Fitting a minibinder to an Anaerotruncus metallophosphoesterase

This site on a metallophosphoesterase from Anaerotruncus poses a mixed chemical problem. A greasy N-terminal helix and hydrophobic loops share the surface with a cluster of arginines and lysine, and an 89-residue helical minibinder has to meet both kinds of chemistry. Every structure and outcome here is a computed prediction, with nothing measured at the bench.

The target sequence is: MQWMILLAAGAFLWWQDNAIAITKIPVQSPKVPDGFDQFRIAQISDLHNKRFGKGQKRLLQKLSEADPGLIVVTGDLIDKRRTAARRMSPAFEFLAGARKIAPVVYVCGNHEQRRPALYELLKRRMEELGIQNLDDCGTSFSHADGAISLIGLMDRTALRKAIRDAVPPILSNLCCRYDGFRVLLAHRPDLFSLYAAEKVDLIFSGHAHGGQIRLPGIGGILAPPQGFFPPLTSGLHQKAGSQIVVSRGLGNSLFPLRIFNRPELVIVTLEKTDKNKKNSR

The starting binder is: GTEEKRMPIAAFASYMLRTFLSEDNLESIAYVLNLIKKAANGDEELDEDDKEDIIGLIQTIIFFILFVILMIYLIIELEDEERRRRRRR

Structure prediction before any mutation:
């Protein structure tokens, strides 16, 4: 009896740490262009050099089956704690495979910023693969008869408290240049109030790792800089007409277990709503 | 017998050791220990990323200690059972 519980615990921990969960999130807005109604965006975040099967087979299979029209990568593909360039192969395997599935756009996280030499290698590879780096940049993305604006913010975790002064002018400039339905890639979710103040429609963020250990019915236990029982660790949140999707990420922090927090692949489906409908009231 | 109980213990221990003492995790631990050393020497100030890493190290140590305590308990319980069976023969 007791020994079967130990086997079950081991199997549970392995499953929790390694089995990819697909999280489907409808994002509804009257501002979604007609051509983007039912458009699928896959979010990959916080890989941290983790490999899901040889050649990223398990991750790329899940991604391919979701059949996204766009793949957004919200930083921390690499892990600052691993310094050898050979450690980057899981990130390179993912990027190469993902580019064959759909267009890919990317912003860095704090781990890329802490390893500038490795980040240069990552940027060079992305350039070779035709993957757009949206660090402090924007682009127009067309599908069917419509277009949306993709904008990105470079991670500035190193600025600490000064980040709140540095981000608004950059984001305001991007929003002036890129209008319409605005999709922001920004690694940090804790700045959501700033993103909403600049009238960004949809934000993709990561960083929080779902709080690493989660309690069913409550959520994550800890996510710096949010602290204990952080509010922005997963799922869809809204503020002042803006919506943020926070990925729980795929990889691990230094703590090597994910508990009630399986690696997450997020699939957003954009849904155009009519302003005359009840939910607009 | 006790051999049936040894297999699950060995399998769980193997998984936890491979997880906590992997090359990747040991490299991450070494990174954070060096960070603590630099901070203790006054060479650098800790930022939010550094604090996250230190919290992660603390979590790792706590869970690894709990794992070791569990393994010691199970090994002692298994040996006690073997002694009781030898006395009853």

Mutations always refer to the binder. Each variant is built on, and compared with, the best design so far, called the current lead.

Before F63R/L74E goes on the order sheet, does it hurt predicted binding? Yes, predicted binding suffers. In the binder's third helix, F63 lies against the target's I213, F255 and I259, while R63 keeps only F255. E74 gains a hydrogen bond to the target's Q2 but gives up leucine's contact with W3. Both mutations put charge against greasy surfaces, a plausible cost, though their shares cannot be separated.

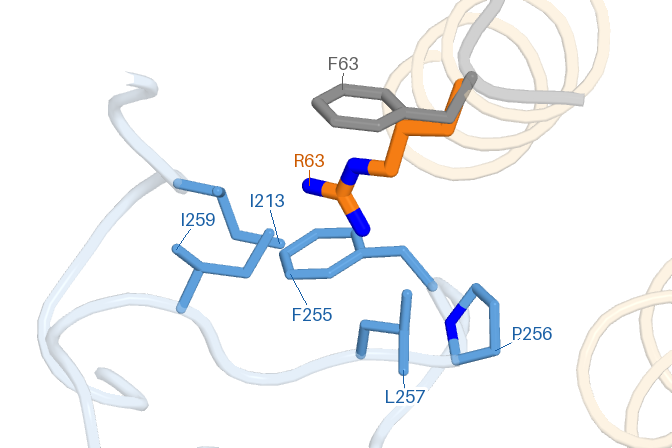
F63R beside target I213, F255 and I259, with the old side chain gray, the new one orange and target residues blue. Here and below, any dashes link polar atoms that lie close in one sampled model; the description keeps to bonds found in a majority of the models.

If E23D/E52F were made, would modelled binding suffer? No, it would hold about steady, so the lead stays. In the second helix, the shorter D23 loses glutamate's salt bridges to the target's R86 and R87. In the third, F52 extends its contacts from target P224 to Q212, L222 and S253. The loss and gain may offset each other.

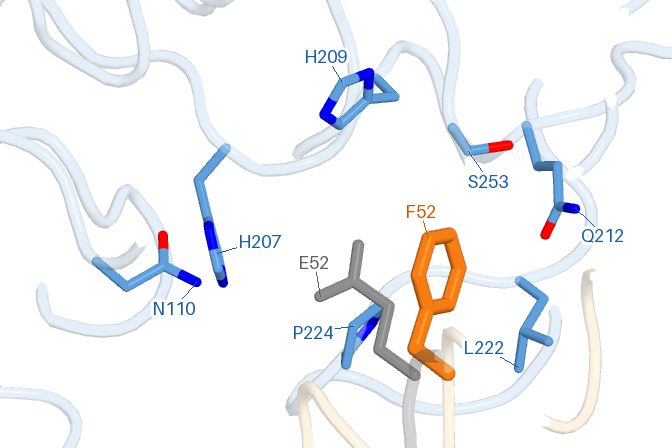
E52F with target Q212, L222, P224 and S253.

Does E23Q/Y31W/L57K enhance predicted binding? No, it reduces it sharply. Q23 loses the same salt bridges. W31 still rests against the target's K80 and R81 but lacks tyrosine's hydrogen bond to R114. K57 trades a hydrophobic contact with target L254 for a hydrogen bond to its backbone, and the binder's S28 and V32 also lose L254. Removing an acid and adding a base probably suits this positive surface poorly.

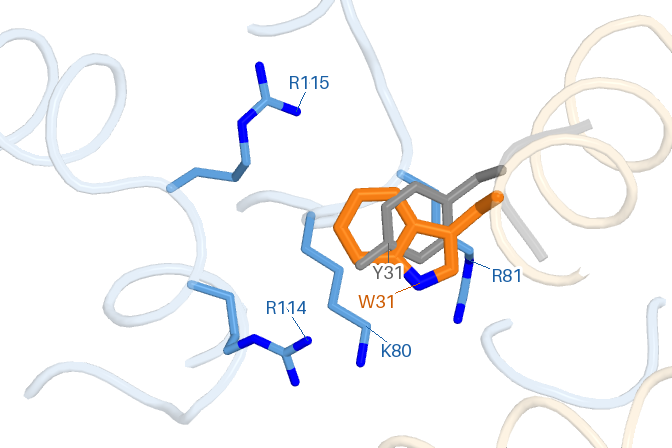
Y31W with target K80, R81 and R114.

If we make P8I/E44Y, do we lose predicted affinity? No, we gain it, and this variant becomes the current lead. In the first helix, P8 touches the target's W3 and L7, whereas I8 settles against L6. Isoleucine offers a greasy side chain and restores the backbone NH that proline lacks. In a loop, Y44 hydrogen-bonds to target R114, where glutamate had no lasting partner. Either mutation, or both, could explain the gain.

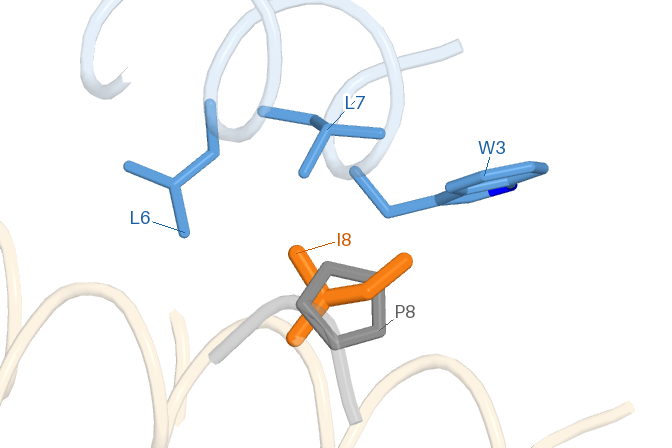
P8I with target W3, L6 and L7.

Does T19V/Q59M hurt predicted binding? No, it is essentially neutral and is not kept. In the first helix, V19 retains the target's P256 and adds L257, but the binder's neighboring F20 loses L257. In the third, M59 meets target F255 just as glutamine does. The greasier side chains seem mostly to redistribute contact.

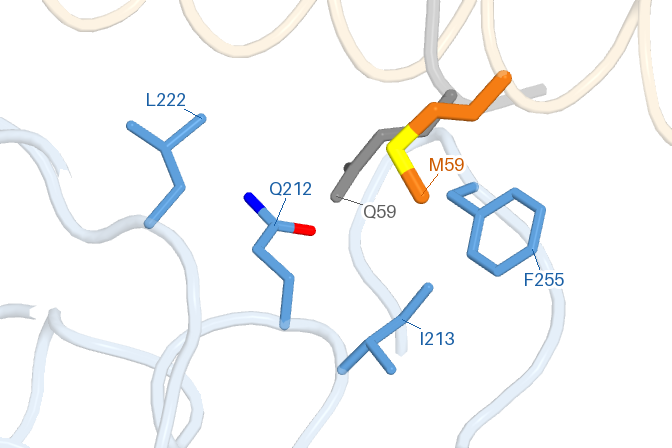
Q59M with target I213 and F255.

If G56Q/Y73A/E77A were made, would modelled binding suffer? Yes, it would. All three sit in the third helix. Where glycine only grazes the target, Q56 hydrogen-bonds to its S253 and the backbone of L254. A73 loses tyrosine's hydrogen bond to target Q2, which position 77 hardly reaches either way. Losing the tyrosine may matter, but this variant does not isolate it.

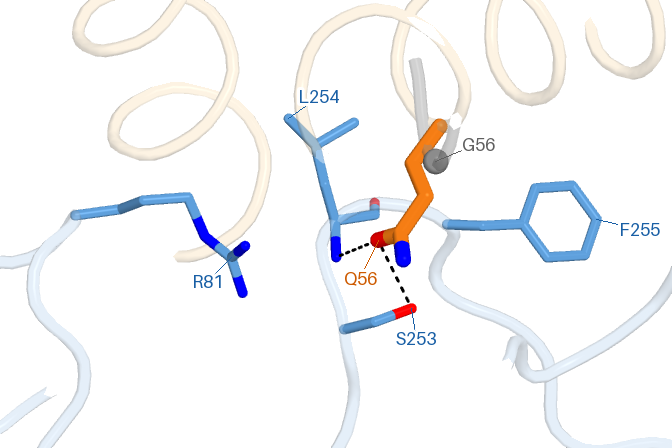
G56Q with target S253, L254 and F255.

Does F20Y/S28P enhance predicted binding? No, it reduces it. Y20 keeps the target's P256 but loses L257. P28 stays near target R81 and R82, yet gives up serine's hydrogen bonds to them and its contact with L254. Proline cannot donate such bonds and may also strain the second helix.

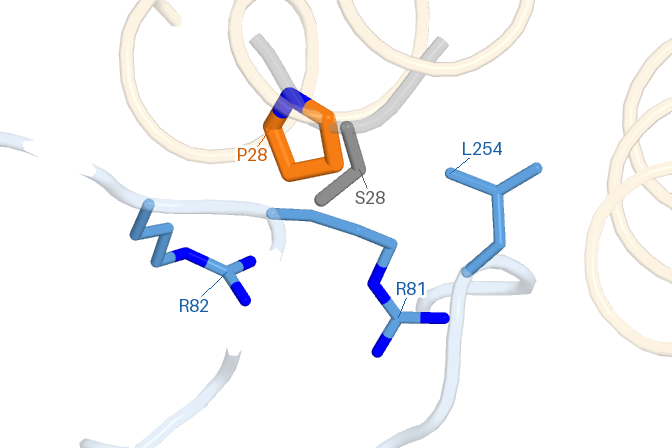
S28P with target R81, R82 and L254.

If we make G56Y/L57V, do we lose predicted affinity? Yes, it falls steeply. Y56 spreads across the target's Q212, S253, L254 and F255, and V57 still meets L254. Elsewhere, the binder's F20 loses target L257, and its S28 loses a hydrogen bond to R82. The contacts do not readily explain so large a drop. A ring in place of glycine may crowd the interface, and valine is a poorer helix former than leucine.

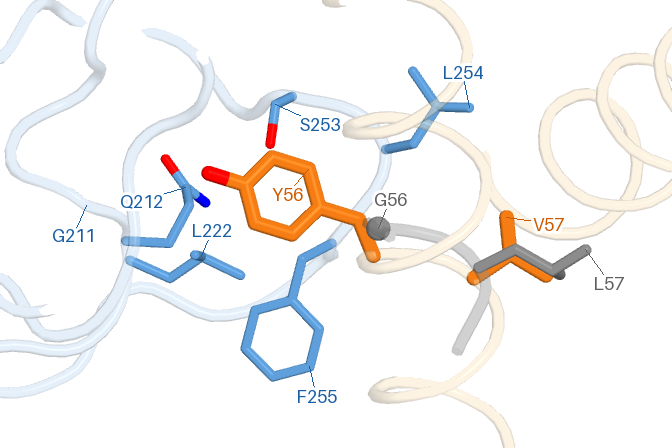
G56Y and L57V with target Q212, S253, L254 and F255.

Before we order Q59M/R89Q, does it hurt predicted binding? No, it is about neutral, and the lead stands. M59 reaches the target's I213 as well as F255, but the binder's F63 loses I213, so the contact simply changes hands. Position 89, at the binder's tail, stays clear of the target.

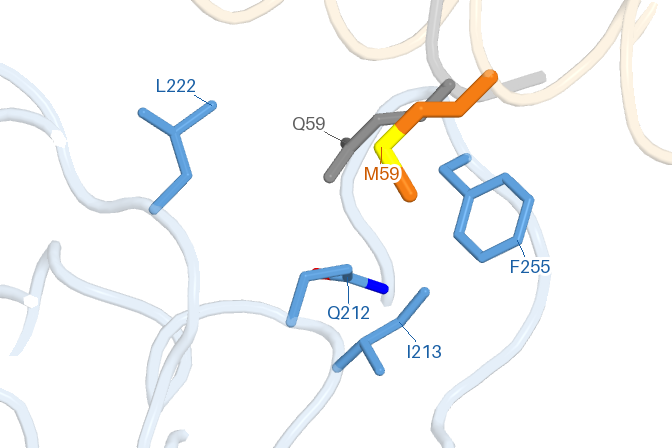
Q59M with target I213 and F255.

If G56Q/F63V were made, would modelled binding suffer? No, it would stay about level, and neither mutation is adopted. Q56 again hydrogen-bonds to the target's S253 and L254 backbone, while the smaller V63 keeps F255 and loses I213. This suggests that glutamine at 56 is not enough to explain the G56Q/Y73A/E77A setback, and that 63 can do without a ring, at least alongside Q56.

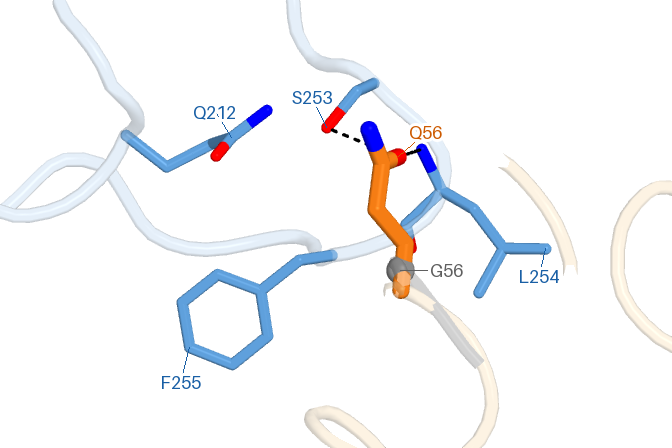
G56Q with target Q212, S253, L254 and F255.

Does R18G/N25T/V32T enhance predicted binding? Yes, it does, and all three mutations enter the current lead. Position 18, in the first helix, has no persistent target contact before or after. In the second helix, T25 brushes the target's L254 and P256 as asparagine does, though no longer R82, and T32 touches L254 more lightly than valine. The contacts do not explain the gain. Removing a positive charge may help against this basic site.

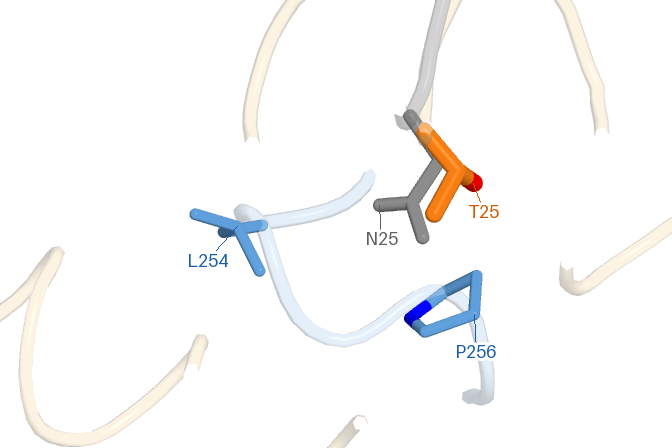
N25T with target L254 and P256.

If we make Q59M/I75N, do we lose predicted affinity? No, it is roughly kept, and so is the lead. M59 again adds the target's I213 to F255, with no evident benefit. Further along the third helix, position 75 engages the target with neither side chain.

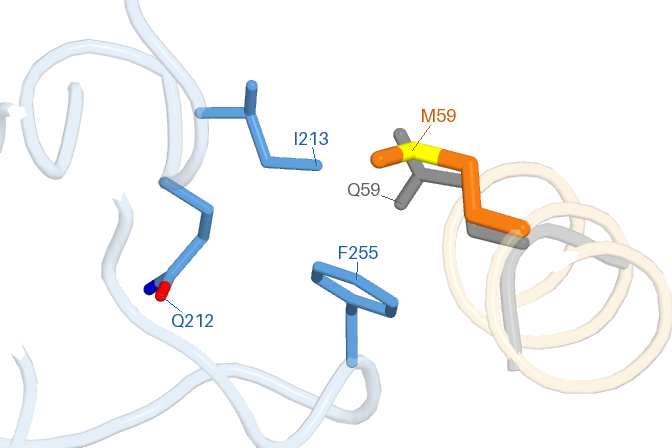
Q59M with target Q212, I213 and F255.

Would ordering I55F/E81F hurt predicted binding? No, it is essentially neutral and is set aside. F55 leans on the target's L222 just as isoleucine does, so the ring finds no new partner. Position 81, late in the binder's third helix, remains out of contact.

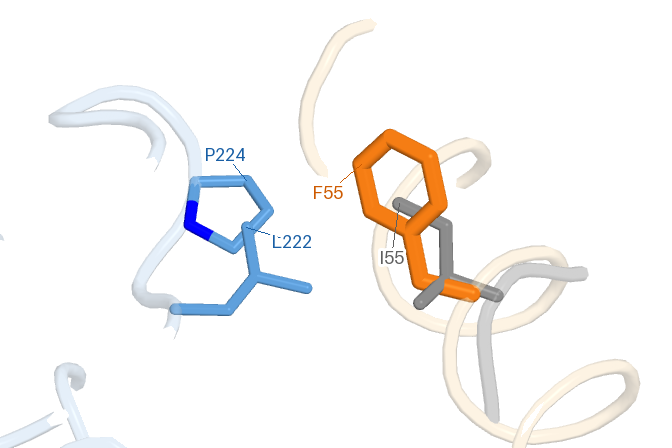
I55F with target L222 and P224.

If I29V/Q59M/E79D were made, would modelled binding suffer? No, it would hold about steady, leaving the lead unchanged. Position 29 only skims the target's L254 either way, and 79 stays off the interface. M59 reaches target I213 and F255 as before. Every variant carrying it comes out level, which suggests that extra greasiness here adds little.

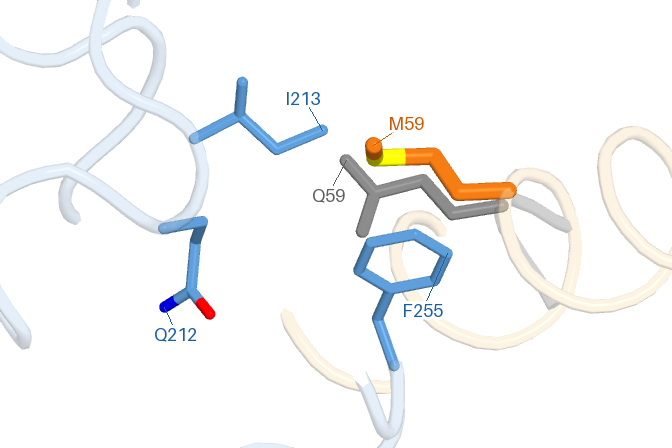
Q59M with target Q212, I213 and F255.

Does I8K/T19V enhance predicted binding? No, it reduces it. In the current lead, I8 nestles among the target's W3, L6 and L7, whereas K8 scarcely reaches L6. V19 keeps threonine's contacts with target P256 and L257, while the binder's F20 again loses L257. Since T19V is tolerated alongside Q59M, the likelier cause is a charged lysine facing the greasy helix.

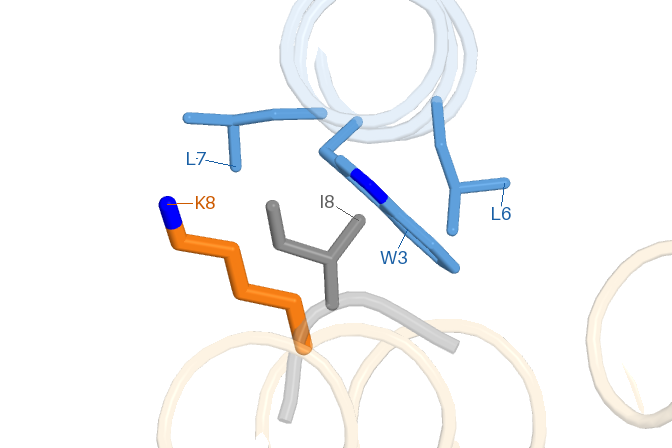
I8K with target W3, L6 and L7.

The best design overall carries P8I/R18G/N25T/V32T/E44Y. It is predicted to bind better than the start, with a confidently modelled interface.

Its sequence is: GTEEKRMIIAAFASYMLGTFLSEDTLESIAYTLNLIKKAANGDYELDEDDKEDIIGLIQTIIFFILFVILMIYLIIELEDEERRRRRRR

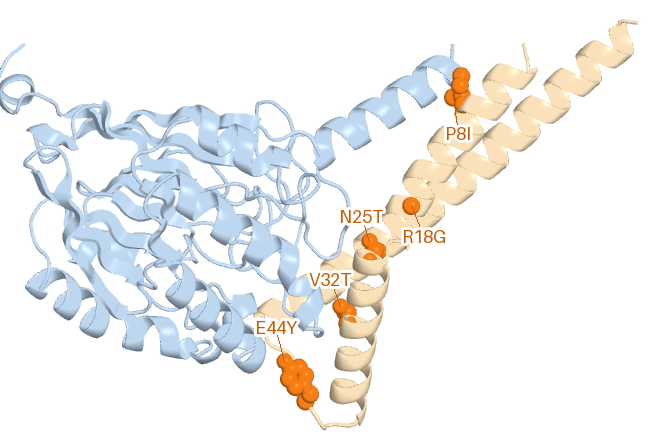
The final complex, with the target pale blue, the binder pale orange and side chains that differ from the start as orange spheres.

The predictions favor hydrophobic side chains against the target's N-terminal helix, supplied by the binder's I8, I9, F12, Y15, M16 and L74. They also favor keeping the binder's F20 against target P256 and L257, L57 against L254, and a nonpolar residue at 63 against F255. Binder positions 19, 55 and 59 tolerate the uncharged alternatives tried, without clear gain.

Against the target's basic cluster, the favored design offers acids and hydrogen-bonding hydroxyls. Its E23, D24 and E27 pair with target R82, R86 or R87, and its D47, D50 and D53 with K80, R81 or R114. Binder S28 bonds to target R81 and R82, and binder Y31 and Y44 to R114.

The predictions argue against positive charge at binder positions 8, 57 and 63, proline at 28, a bulky ring at 56, and trimming Y73. These cautions are inferences, since each mutation is tested in company. Added contacts alone are a poor guide to predicted binding on this target.